The target was a HicB family antitoxin from a type II toxin-antitoxin system of Lactobacillaceae. Its binding site combined a helical face with neighboring strands and a loop, placing acidic side chains beside nonpolar patches. The binder was a nanobody of 112 residues. Every structure and every change in binding described here was computed, not measured.

Target sequence: MKTVDHIVAYPIIIKYVADNSGYPYLVTIPDLNNSMTEGKSVENAIAMAKDYIGTTSLVEELPKSNYTLPKANKGETVTLIRVNVSEYKRKNDIIS

Starting nanobody: EVQLVESGGGLVQAGGSLRLSCVASGITIFLASMAWYRQPPGNERDWVATIINRYTDYADSVKGRFTVSRDNAKNTLYLQMNSLEPEDTATYYCWDRSREIWGQGTLVTVSS

In silico complex, binder last:
Amino acid sequence: MKTVDHIVAYPIIIKYVADNSGYPYLVTIPDLNNSMTEGKSVENAIAMAKDYIGTTSLVEELPKSNYTLPKANKGETVTLIRVNVSEYKRKNDIIS
Amino acid sequence: EVQLVESGGGLVQAGGSLRLSCVASGITIFLASMAWYRQPPGNERDWVATIINRYTDYADSVKGRFTVSRDNAKNTLYLQMNSLEPEDTATYYCWDRSREIWGQGTLVTVSS
């Protein structure tokens, strides 16, 4: 019997973009075809990226984890984030 | 072939309601960061509301009166506008931030 949660990890790139959106921290997720989301702060941007990955898992198969951080360009923050996909699905009542 | 098309604008009396639609084609909006902006006559575009995945946020001037939502089955973004005021008169645009695509806009005129 296997009850192990499915956990993935991906690098994200966070860039501050001054605009009037109220969400100036723009996030790119290279491993998800450079999909983008955004946040109100660096911390919120990380949370939004985790939610984006979780939501993506509801509609398509996620790629394998990638632990290789890309080089940060000027003004970019690069970090690795980890998402428990199984927990996300349980929390959103979408298990099977 | 990717398009965003707004509709539902028109003339309405103050205190009234309208529901705007933004239908996407050539892309799915399920995960997209989408927003509504408005451009009052002779002025710049102003942010109105954002939906990111399942989270929403609003400009202070419309909080409590406007609601943004999304119907994934219809690939459509909505803006429900209640308690309309003459100051809400503008062309309303939907925007997909990640793809940098704007709709062509729908005019809302609120008369006193």

Residues are numbered sequentially along each chain, without an antibody numbering scheme. In the starting model, Phe30 and Leu31 of the binder's first variable loop, CDR1, lay against the target helix around Thr55. CDR2 reached from target Tyr23 to Met48, Asp51 and Asn92, while CDR3 faced target Asp19, Met36 and Glu38. Each trial edited the best design so far, called the parent.

Trial 1 made the edits Leu31→Val/Ile52→Asp, and predicted affinity was much lower. In CDR1, Leu31 had rested on target Tyr52 and Thr55; in CDR2, Ile52 had lain against target Tyr23, Glu38 and Met48. The variant could not be placed reliably. Aspartate may have been repelled by Glu38, and the shorter valine may have fallen short of the helix.

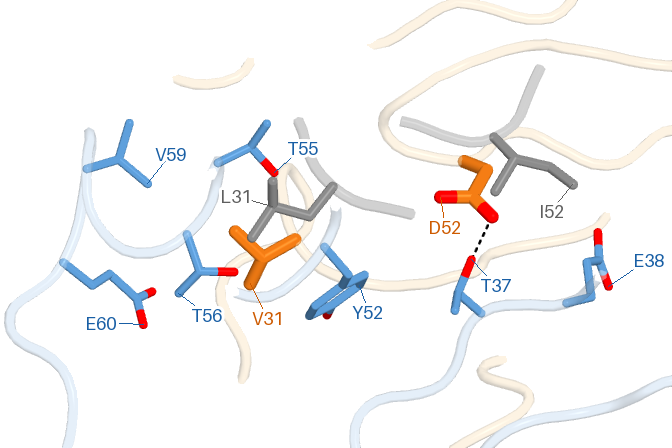
Leu31→Val/Ile52→Asp near target Glu38, Tyr52 and Thr55, with old side chains gray, new ones orange and target residues blue. Dashes in these pictures mark polar contacts in a single prediction; the text counts only contacts that most of the models share.

In trial 2, Ser33→Asn/Arg97→Tyr had a strongly negative predicted effect. Ser33 of CDR1 had hydrogen-bonded to target Glu38, and Arg97 of CDR3 had formed salt bridges with target Asp19 and Glu38. No dependable binding mode emerged. Tyrosine cannot replace arginine's charge, and asparagine may have crowded Glu38, but their effects could not be separated.

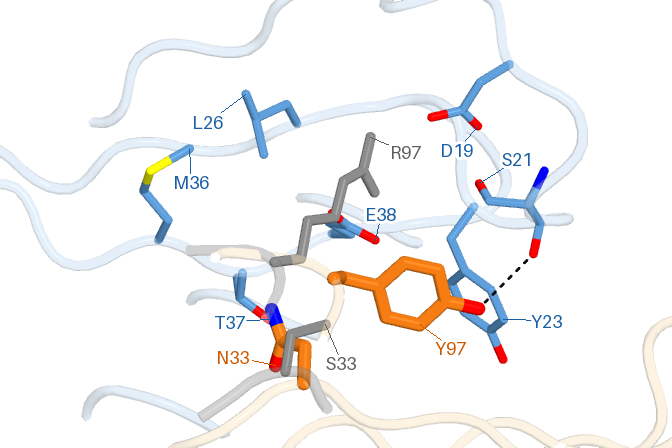
Ser33→Asn/Arg97→Tyr beside target Asp19, Tyr23 and Glu38.

Trial 3 introduced Arg97→Ile/Ser98→His in CDR3, giving much higher predicted affinity. Ile97 gave up the salt bridges and found no lasting partner. His98, however, kept serine's contact with target Met36, extended it to Thr37 and hydrogen-bonded to Glu38. The binder shifted, bringing its Leu31 onto target Val59 and parting its Asp57 from target Lys40. A ring that both packs and hydrogen-bonds plausibly suited this strand, although neither edit was tested alone. Both were carried forward.

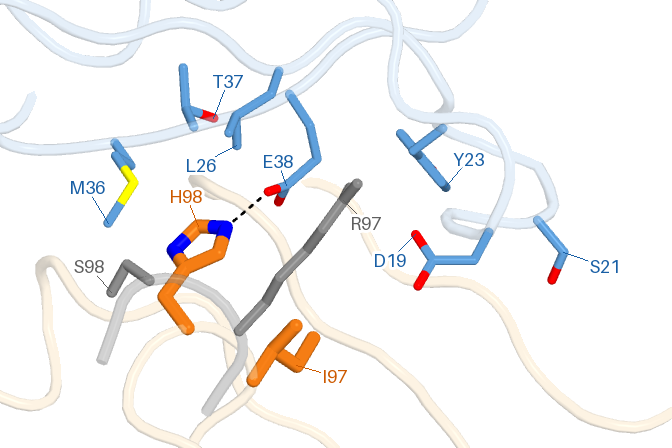
Arg97→Ile/Ser98→His with target Asp19, Met36, Thr37 and Glu38.

With Leu31→Ala/Asn53→Ile/Tyr55→His in trial 4, predicted affinity was far lower than the new parent's. Asn53 of CDR2 had hydrogen-bonded to target Thr37, Asp51 and the backbone of Met48, which an isoleucine side chain cannot do. Binder Leu31 and Tyr55 had both leaned on the helix, and both became smaller. Any of these losses might have mattered, since the variant's position was uncertain.

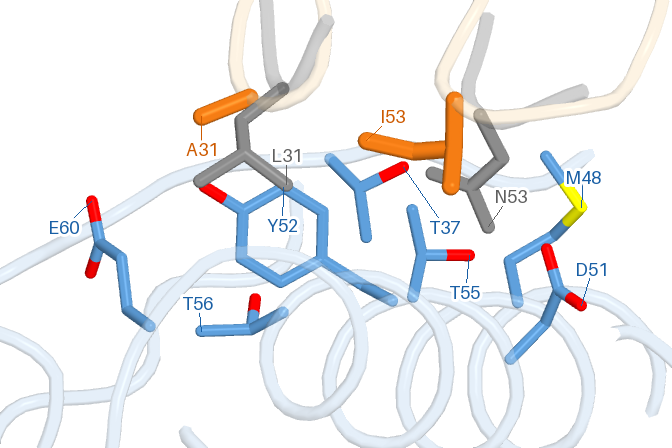
Leu31→Ala/Asn53→Ile overlaid on the parent's pose, near target Thr37, Asp51 and Tyr52.

Trial 5 tested Ile52→Leu/Asp57→Glu in CDR2; the predicted effect was strongly negative. Leu52 touched the same target residues as isoleucine. The longer Glu57 kept a hydrogen bond to target Tyr23, packed against it and reached target Lys40 for a salt bridge. Binder Ser33 lost its hydrogen bond to target Glu38, but the contacts did not readily explain so large a decline.

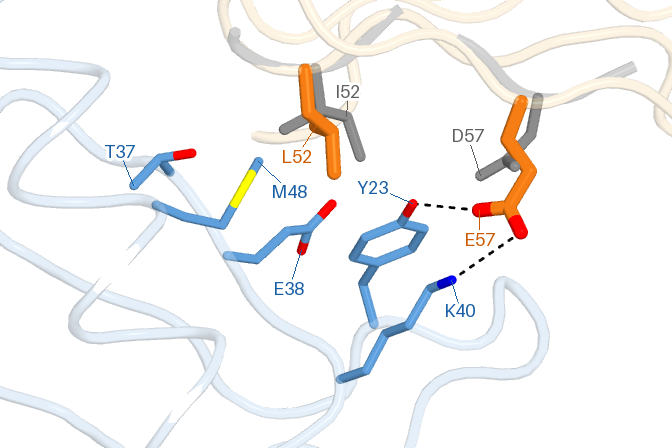
Ile52→Leu/Asp57→Glu among target Tyr23, Glu38, Lys40 and Met48.

Asp57→Leu/His98→Phe, in trial 6, left predicted affinity much lower. The parent's Asp57 had hydrogen-bonded to target Tyr23, and its His98 to target Glu38. Neither nonpolar replacement could form such a bond, and no convincing complex was obtained. Phenylalanine preserved a ring at position 98, but perhaps the ring's polarity also mattered.

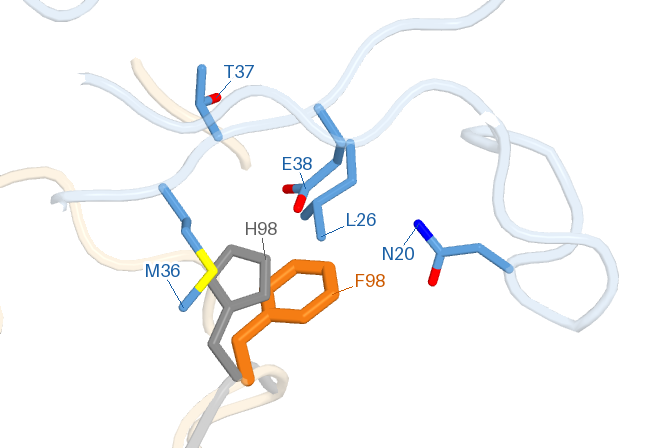
His98→Phe overlaid on the parent's pose, beside target Met36, Thr37 and Glu38.

Trial 7 combined Arg54→Gln/Asp57→Leu/His98→Ala, with a large negative predicted effect. Arg54 of CDR2 had paired with target Asp51 and hydrogen-bonded to Tyr88 and Asn92. Glutamine is shorter and uncharged, while the other edits removed the groups bonding to target Tyr23 and Glu38. These scattered polar losses may explain why the binder had no well-defined position.

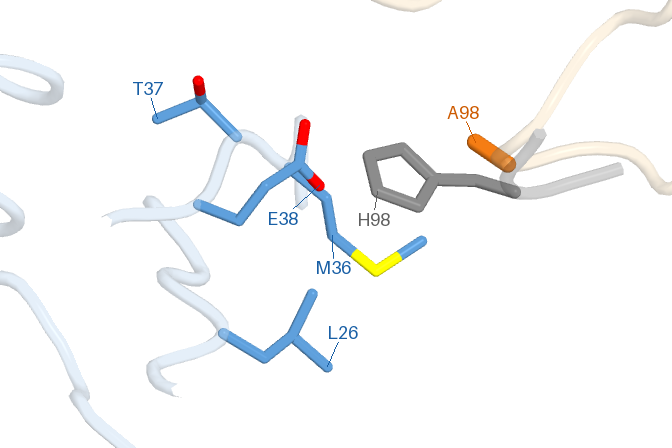
His98→Ala overlaid on the parent's pose, with target Leu26, Met36, Thr37 and Glu38.

After Arg54→Asp/Tyr55→Ser in trial 8, predicted affinity was far lower. The first CDR2 edit put a negative charge where arginine had paired with target Asp51, probably turning attraction into repulsion. The second removed the ring that had rested on target Met48. The resulting model was too uncertain to show new contacts.

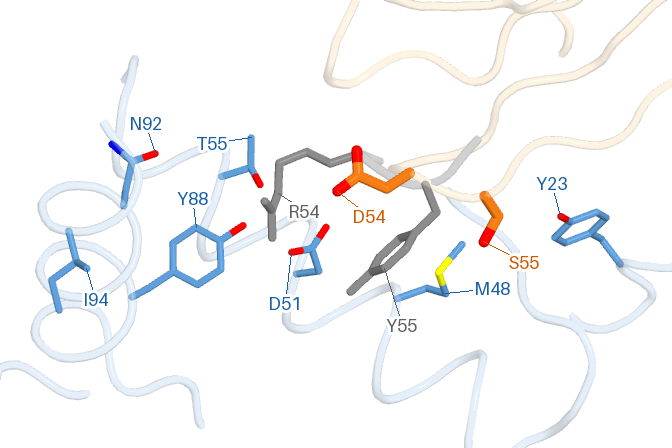
Arg54→Asp/Tyr55→Ser near target Met48, Asp51, Tyr88 and Asn92.

For Thr28→Met/Asn53→Thr/His98→Asn, trial 9, the predicted effect was strongly negative. Thr28 of CDR1 had only grazed target Glu60, whereas binder Asn53 and His98 had been closely engaged around target Thr37. Their replacements remained polar, yet the variant lacked a reliable placement. Hydrogen bonds depend on reach and direction, so polarity alone may have been insufficient.

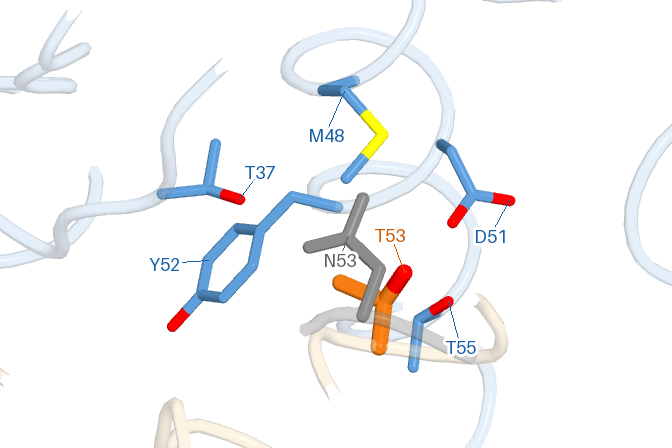
Asn53→Thr overlaid on the parent's pose, among target Thr37, Met48 and Asp51.

Trial 10 brought together Leu31→Gly/Arg54→Gln/His98→Gly and yielded much lower predicted affinity. The glycines stripped away side chains that had covered target Tyr52, Thr55, Thr56 and Val59 on the helix and Met36 and Thr37 on the strand. Glutamine removed the charge facing target Asp51. No clear binding mode remained, possibly also because glycine made the loops more flexible.

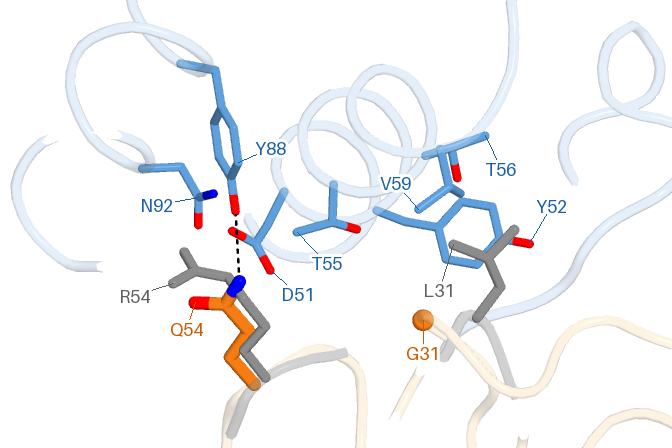
Leu31→Gly/Arg54→Gln with target Asp51, Tyr52, Thr55 and Asn92.

In trial 11, Phe30→Arg/Arg54→Lys/His98→Arg produced a large negative predicted effect. Phe30 of CDR1 had lain on target Thr55 and Val59, a patch probably ill suited to a charge. Lysine retained the charge of binder Arg54 without its broad hydrogen-bonding group, and Arg98 was longer than the histidine that had fitted beside target Glu38. Despite adding positive charge opposite an acidic site, the variant could not be positioned with confidence.

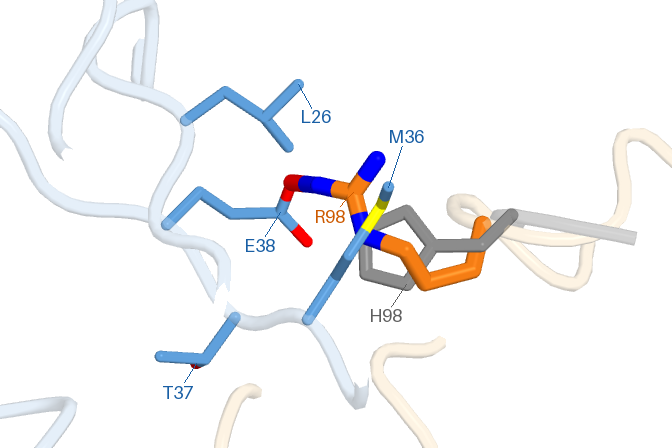
His98→Arg beside target Met36, Thr37 and Glu38.

Trial 12 altered CDR2 by Asn53→Lys/Arg54→Ile, and predicted affinity came out far lower. Lys53 took over the salt bridge to target Asp51 and hydrogen-bonded to Thr55, but lost asparagine's bonds to target Thr37 and the Met48 backbone. Ile54 kept none of arginine's contacts. The binder shifted, and its Phe30 and Leu31 left target Val59. Preserving the charge pair apparently did not compensate for the surrounding losses.

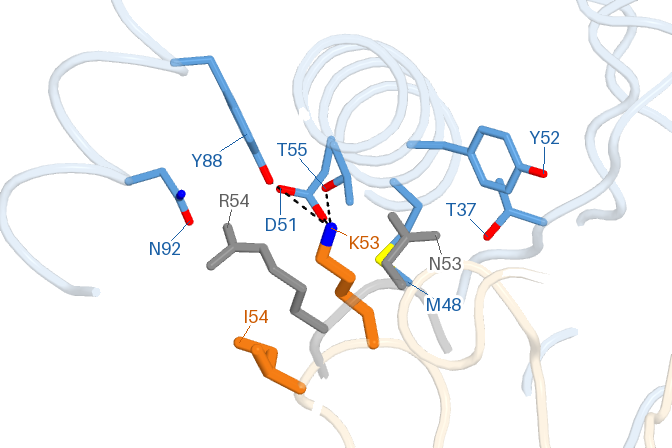
Asn53→Lys/Arg54→Ile near target Thr37, Asp51, Thr55 and Asn92.

The edits of trial 13, Leu31→Arg/Tyr55→Asn, gave lower predicted affinity. Arg31 still lay against target Tyr52 and Thr56, adding a hydrogen bond to Thr56 and a salt bridge with Glu60, but it lacked leucine's packing with Thr55 and Val59. Binder Asn55 still touched target Met48, with a smaller side chain. The polar gains may have been worth less than the nonpolar surface surrendered.

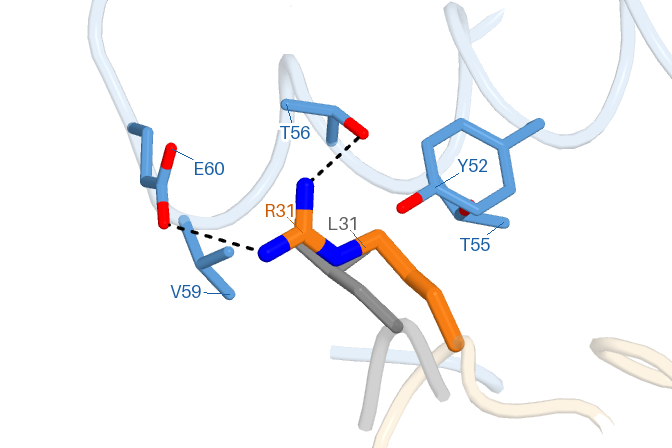
Leu31→Arg among target Tyr52, Thr56, Val59 and Glu60.

Trial 14 applied Asp57→Glu/Ile97→Arg, and the predicted effect was positive. The restored Arg97 paired again with target Asp19 and Glu38 and hydrogen-bonded to Ser21 and the Tyr23 backbone, now with binder His98 alongside. Glu57 added packing against target Tyr23 and a salt bridge with Lys40. Because Glu57 had also appeared in the unfavorable trial 5, arginine was the more tempting explanation, though an unproven one. This variant became the parent.

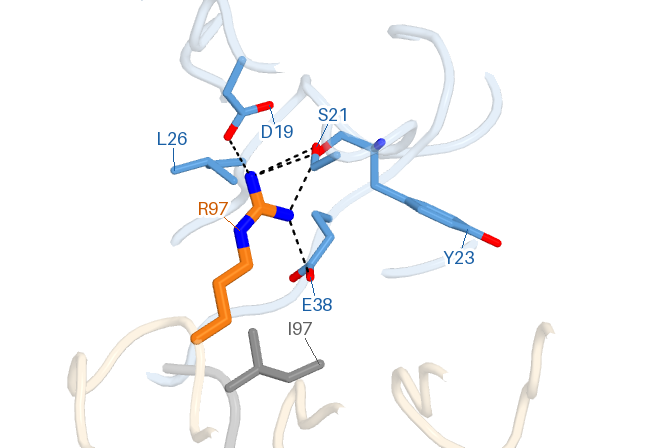
Ile97→Arg with target Asp19, Ser21, Tyr23 and Glu38.

Ile52→Thr/Arg54→Leu/Arg97→Trp followed in trial 15, with much lower predicted affinity. Nonpolar side chains replaced the arginines that had paired with target Asp51, Asp19 and Glu38, while threonine offered less surface to target Tyr23 and Met48. The complex was poorly defined, plausibly because those acidic groups had lost their positive partners.

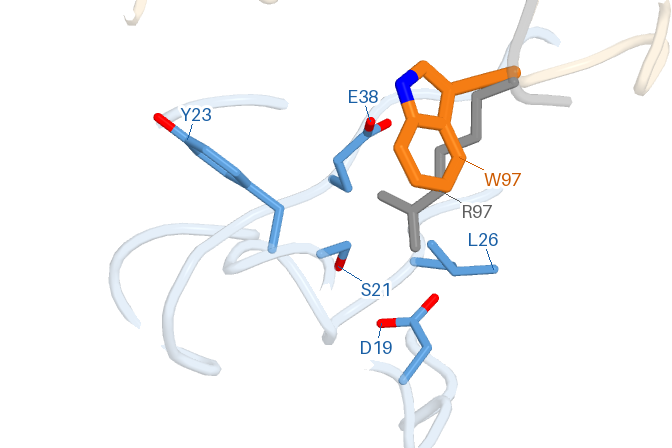
Arg97→Trp overlaid on the parent's pose, near target Asp19, Tyr23 and Glu38.

In trial 16, Ala32→Lys/Ser33→Val/Ile52→Arg led to higher predicted affinity. Arg52 kept isoleucine's packing against target Tyr23 and Glu38, left Met48 and added a salt bridge with Glu38. In CDR1, Val33 traded serine's hydrogen bond to that glutamate for packing, and position 32 made no persistent contact before or after. Binder Glu57 lost its contacts with target Tyr23 and Lys40. Better complementarity around Glu38 may have outweighed that loss, and all three edits passed into the parent.

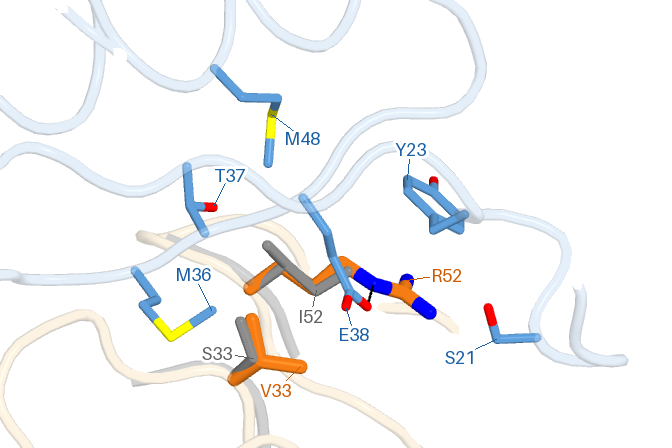
Ser33→Val/Ile52→Arg beside target Tyr23, Glu38 and Met48.

Trial 17 examined Phe30→Tyr/Arg54→His/His98→Leu, whose predicted effect was strongly negative. Tyr30 stayed on target Thr55 and Val59 but lost Thr56. His54 only brushed target Thr55, where arginine had hydrogen-bonded to Thr55, Tyr88 and Asn92. Leu98 retained target Met36 but lost Thr37 and the bond to Glu38. The missing hydrogen bonds offered a likely explanation, although all three loops gave up contacts.

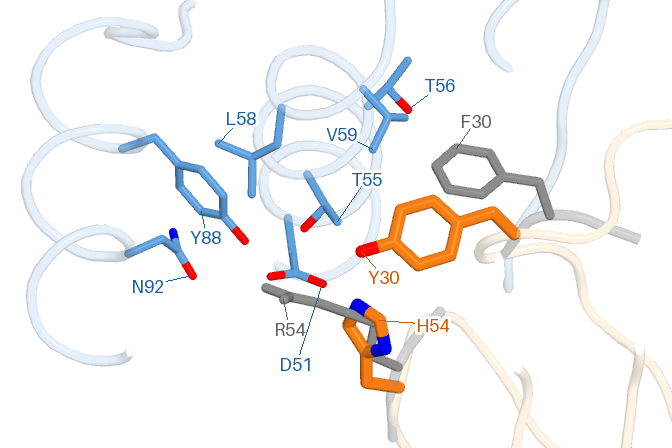
Phe30→Tyr/Arg54→His with target Thr55, Val59, Tyr88 and Asn92.

With Arg52→Gly/Arg97→Ser in trial 18, predicted affinity was far lower. Both arginines had formed salt bridges with target Glu38, and Arg97 had also reached target Asp19. Their small, neutral replacements presumably left this acidic patch unmatched, and no trustworthy arrangement of the two proteins was found.

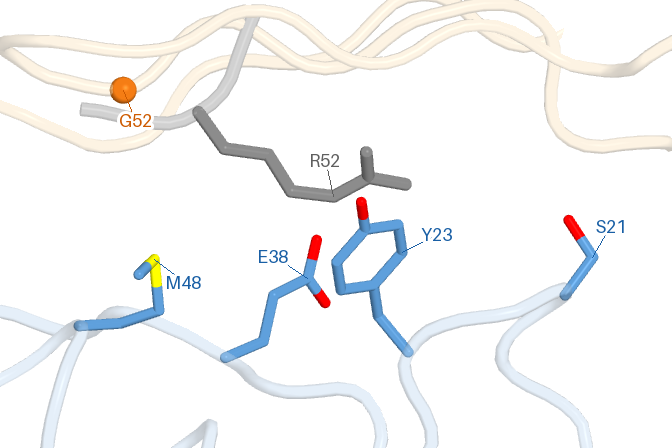
Arg52→Gly near target Tyr23, Glu38 and Met48.

Trial 19 made the CDR2 edits Arg52→Leu/Arg54→Gln, with a large negative predicted effect. Leucine could not keep the salt bridge to target Glu38, and glutamine probably could not span target Thr55, Tyr88 and Asn92 as arginine had. The variant's placement was uncertain, so this reading rested on the parent's contacts.

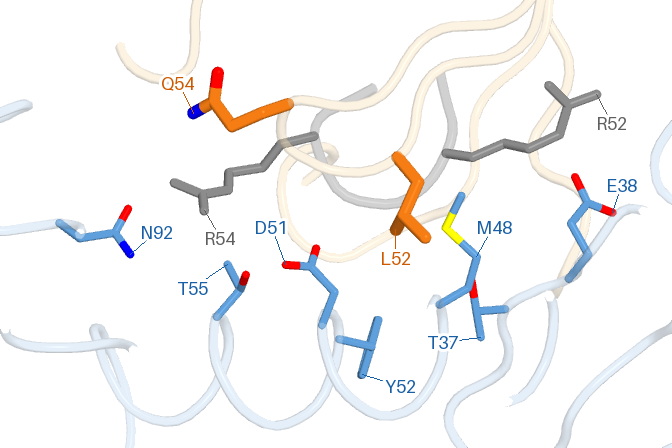
Arg52→Leu/Arg54→Gln among target Glu38, Asp51, Thr55 and Asn92.

The best design overall came from trial 16. It differed from the start by Ala32→Lys/Ser33→Val/Ile52→Arg/Asp57→Glu/Ser98→His, position 97 having returned to arginine. Its interface was modelled with confidence, and its predicted affinity was much higher than that of the starting nanobody.

Final nanobody: EVQLVESGGGLVQAGGSLRLSCVASGITIFLKVMAWYRQPPGNERDWVATIRNRYTEYADSVKGRFTVSRDNAKNTLYLQMNSLEPEDTATYYCWDRHREIWGQGTLVTVSS

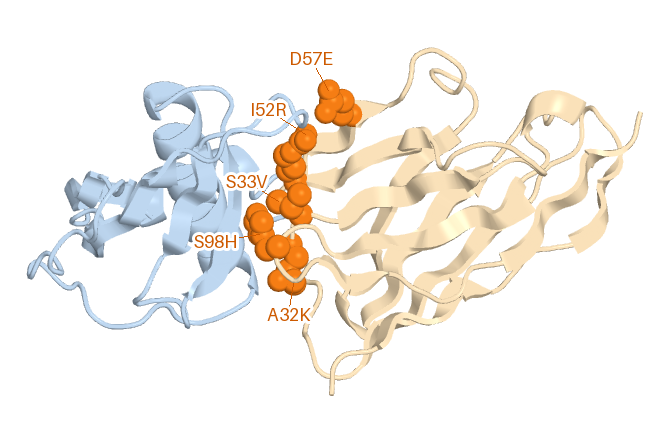
The final complex, with the target pale blue, the binder pale orange and side chains that differ from the start as orange spheres.

Taken together, the predictions favored a binder that surrounded target Glu38 with complementary side chains. Arg52 and Arg97 supplied positive charge, with Arg97 also serving target Asp19, while Val33 provided packing and His98 combined a hydrogen bond with cover for target Met36 and Thr37. Along the helix, they favored large nonpolar residues at binder positions 30 and 31 and tyrosine at 55, over target Met48. They also favored specific polar shapes in CDR2: Asn53 for target Thr37, Asp51 and the Met48 backbone, and the long Arg54 for target Thr55, Tyr88 and Asn92. Binder Lys32 and Glu57 had no steady role in the final interface.

Because every trial combined edits, these preferences for single positions remained inferences. The predictions disfavored variants that placed acidic residues at binder positions 52 or 54, shrank Leu31, or put a charge at 30 or 31. Every variant that replaced Asn53, Arg54, Tyr55 or His98 had lower predicted affinity, even when the substitute was chemically similar.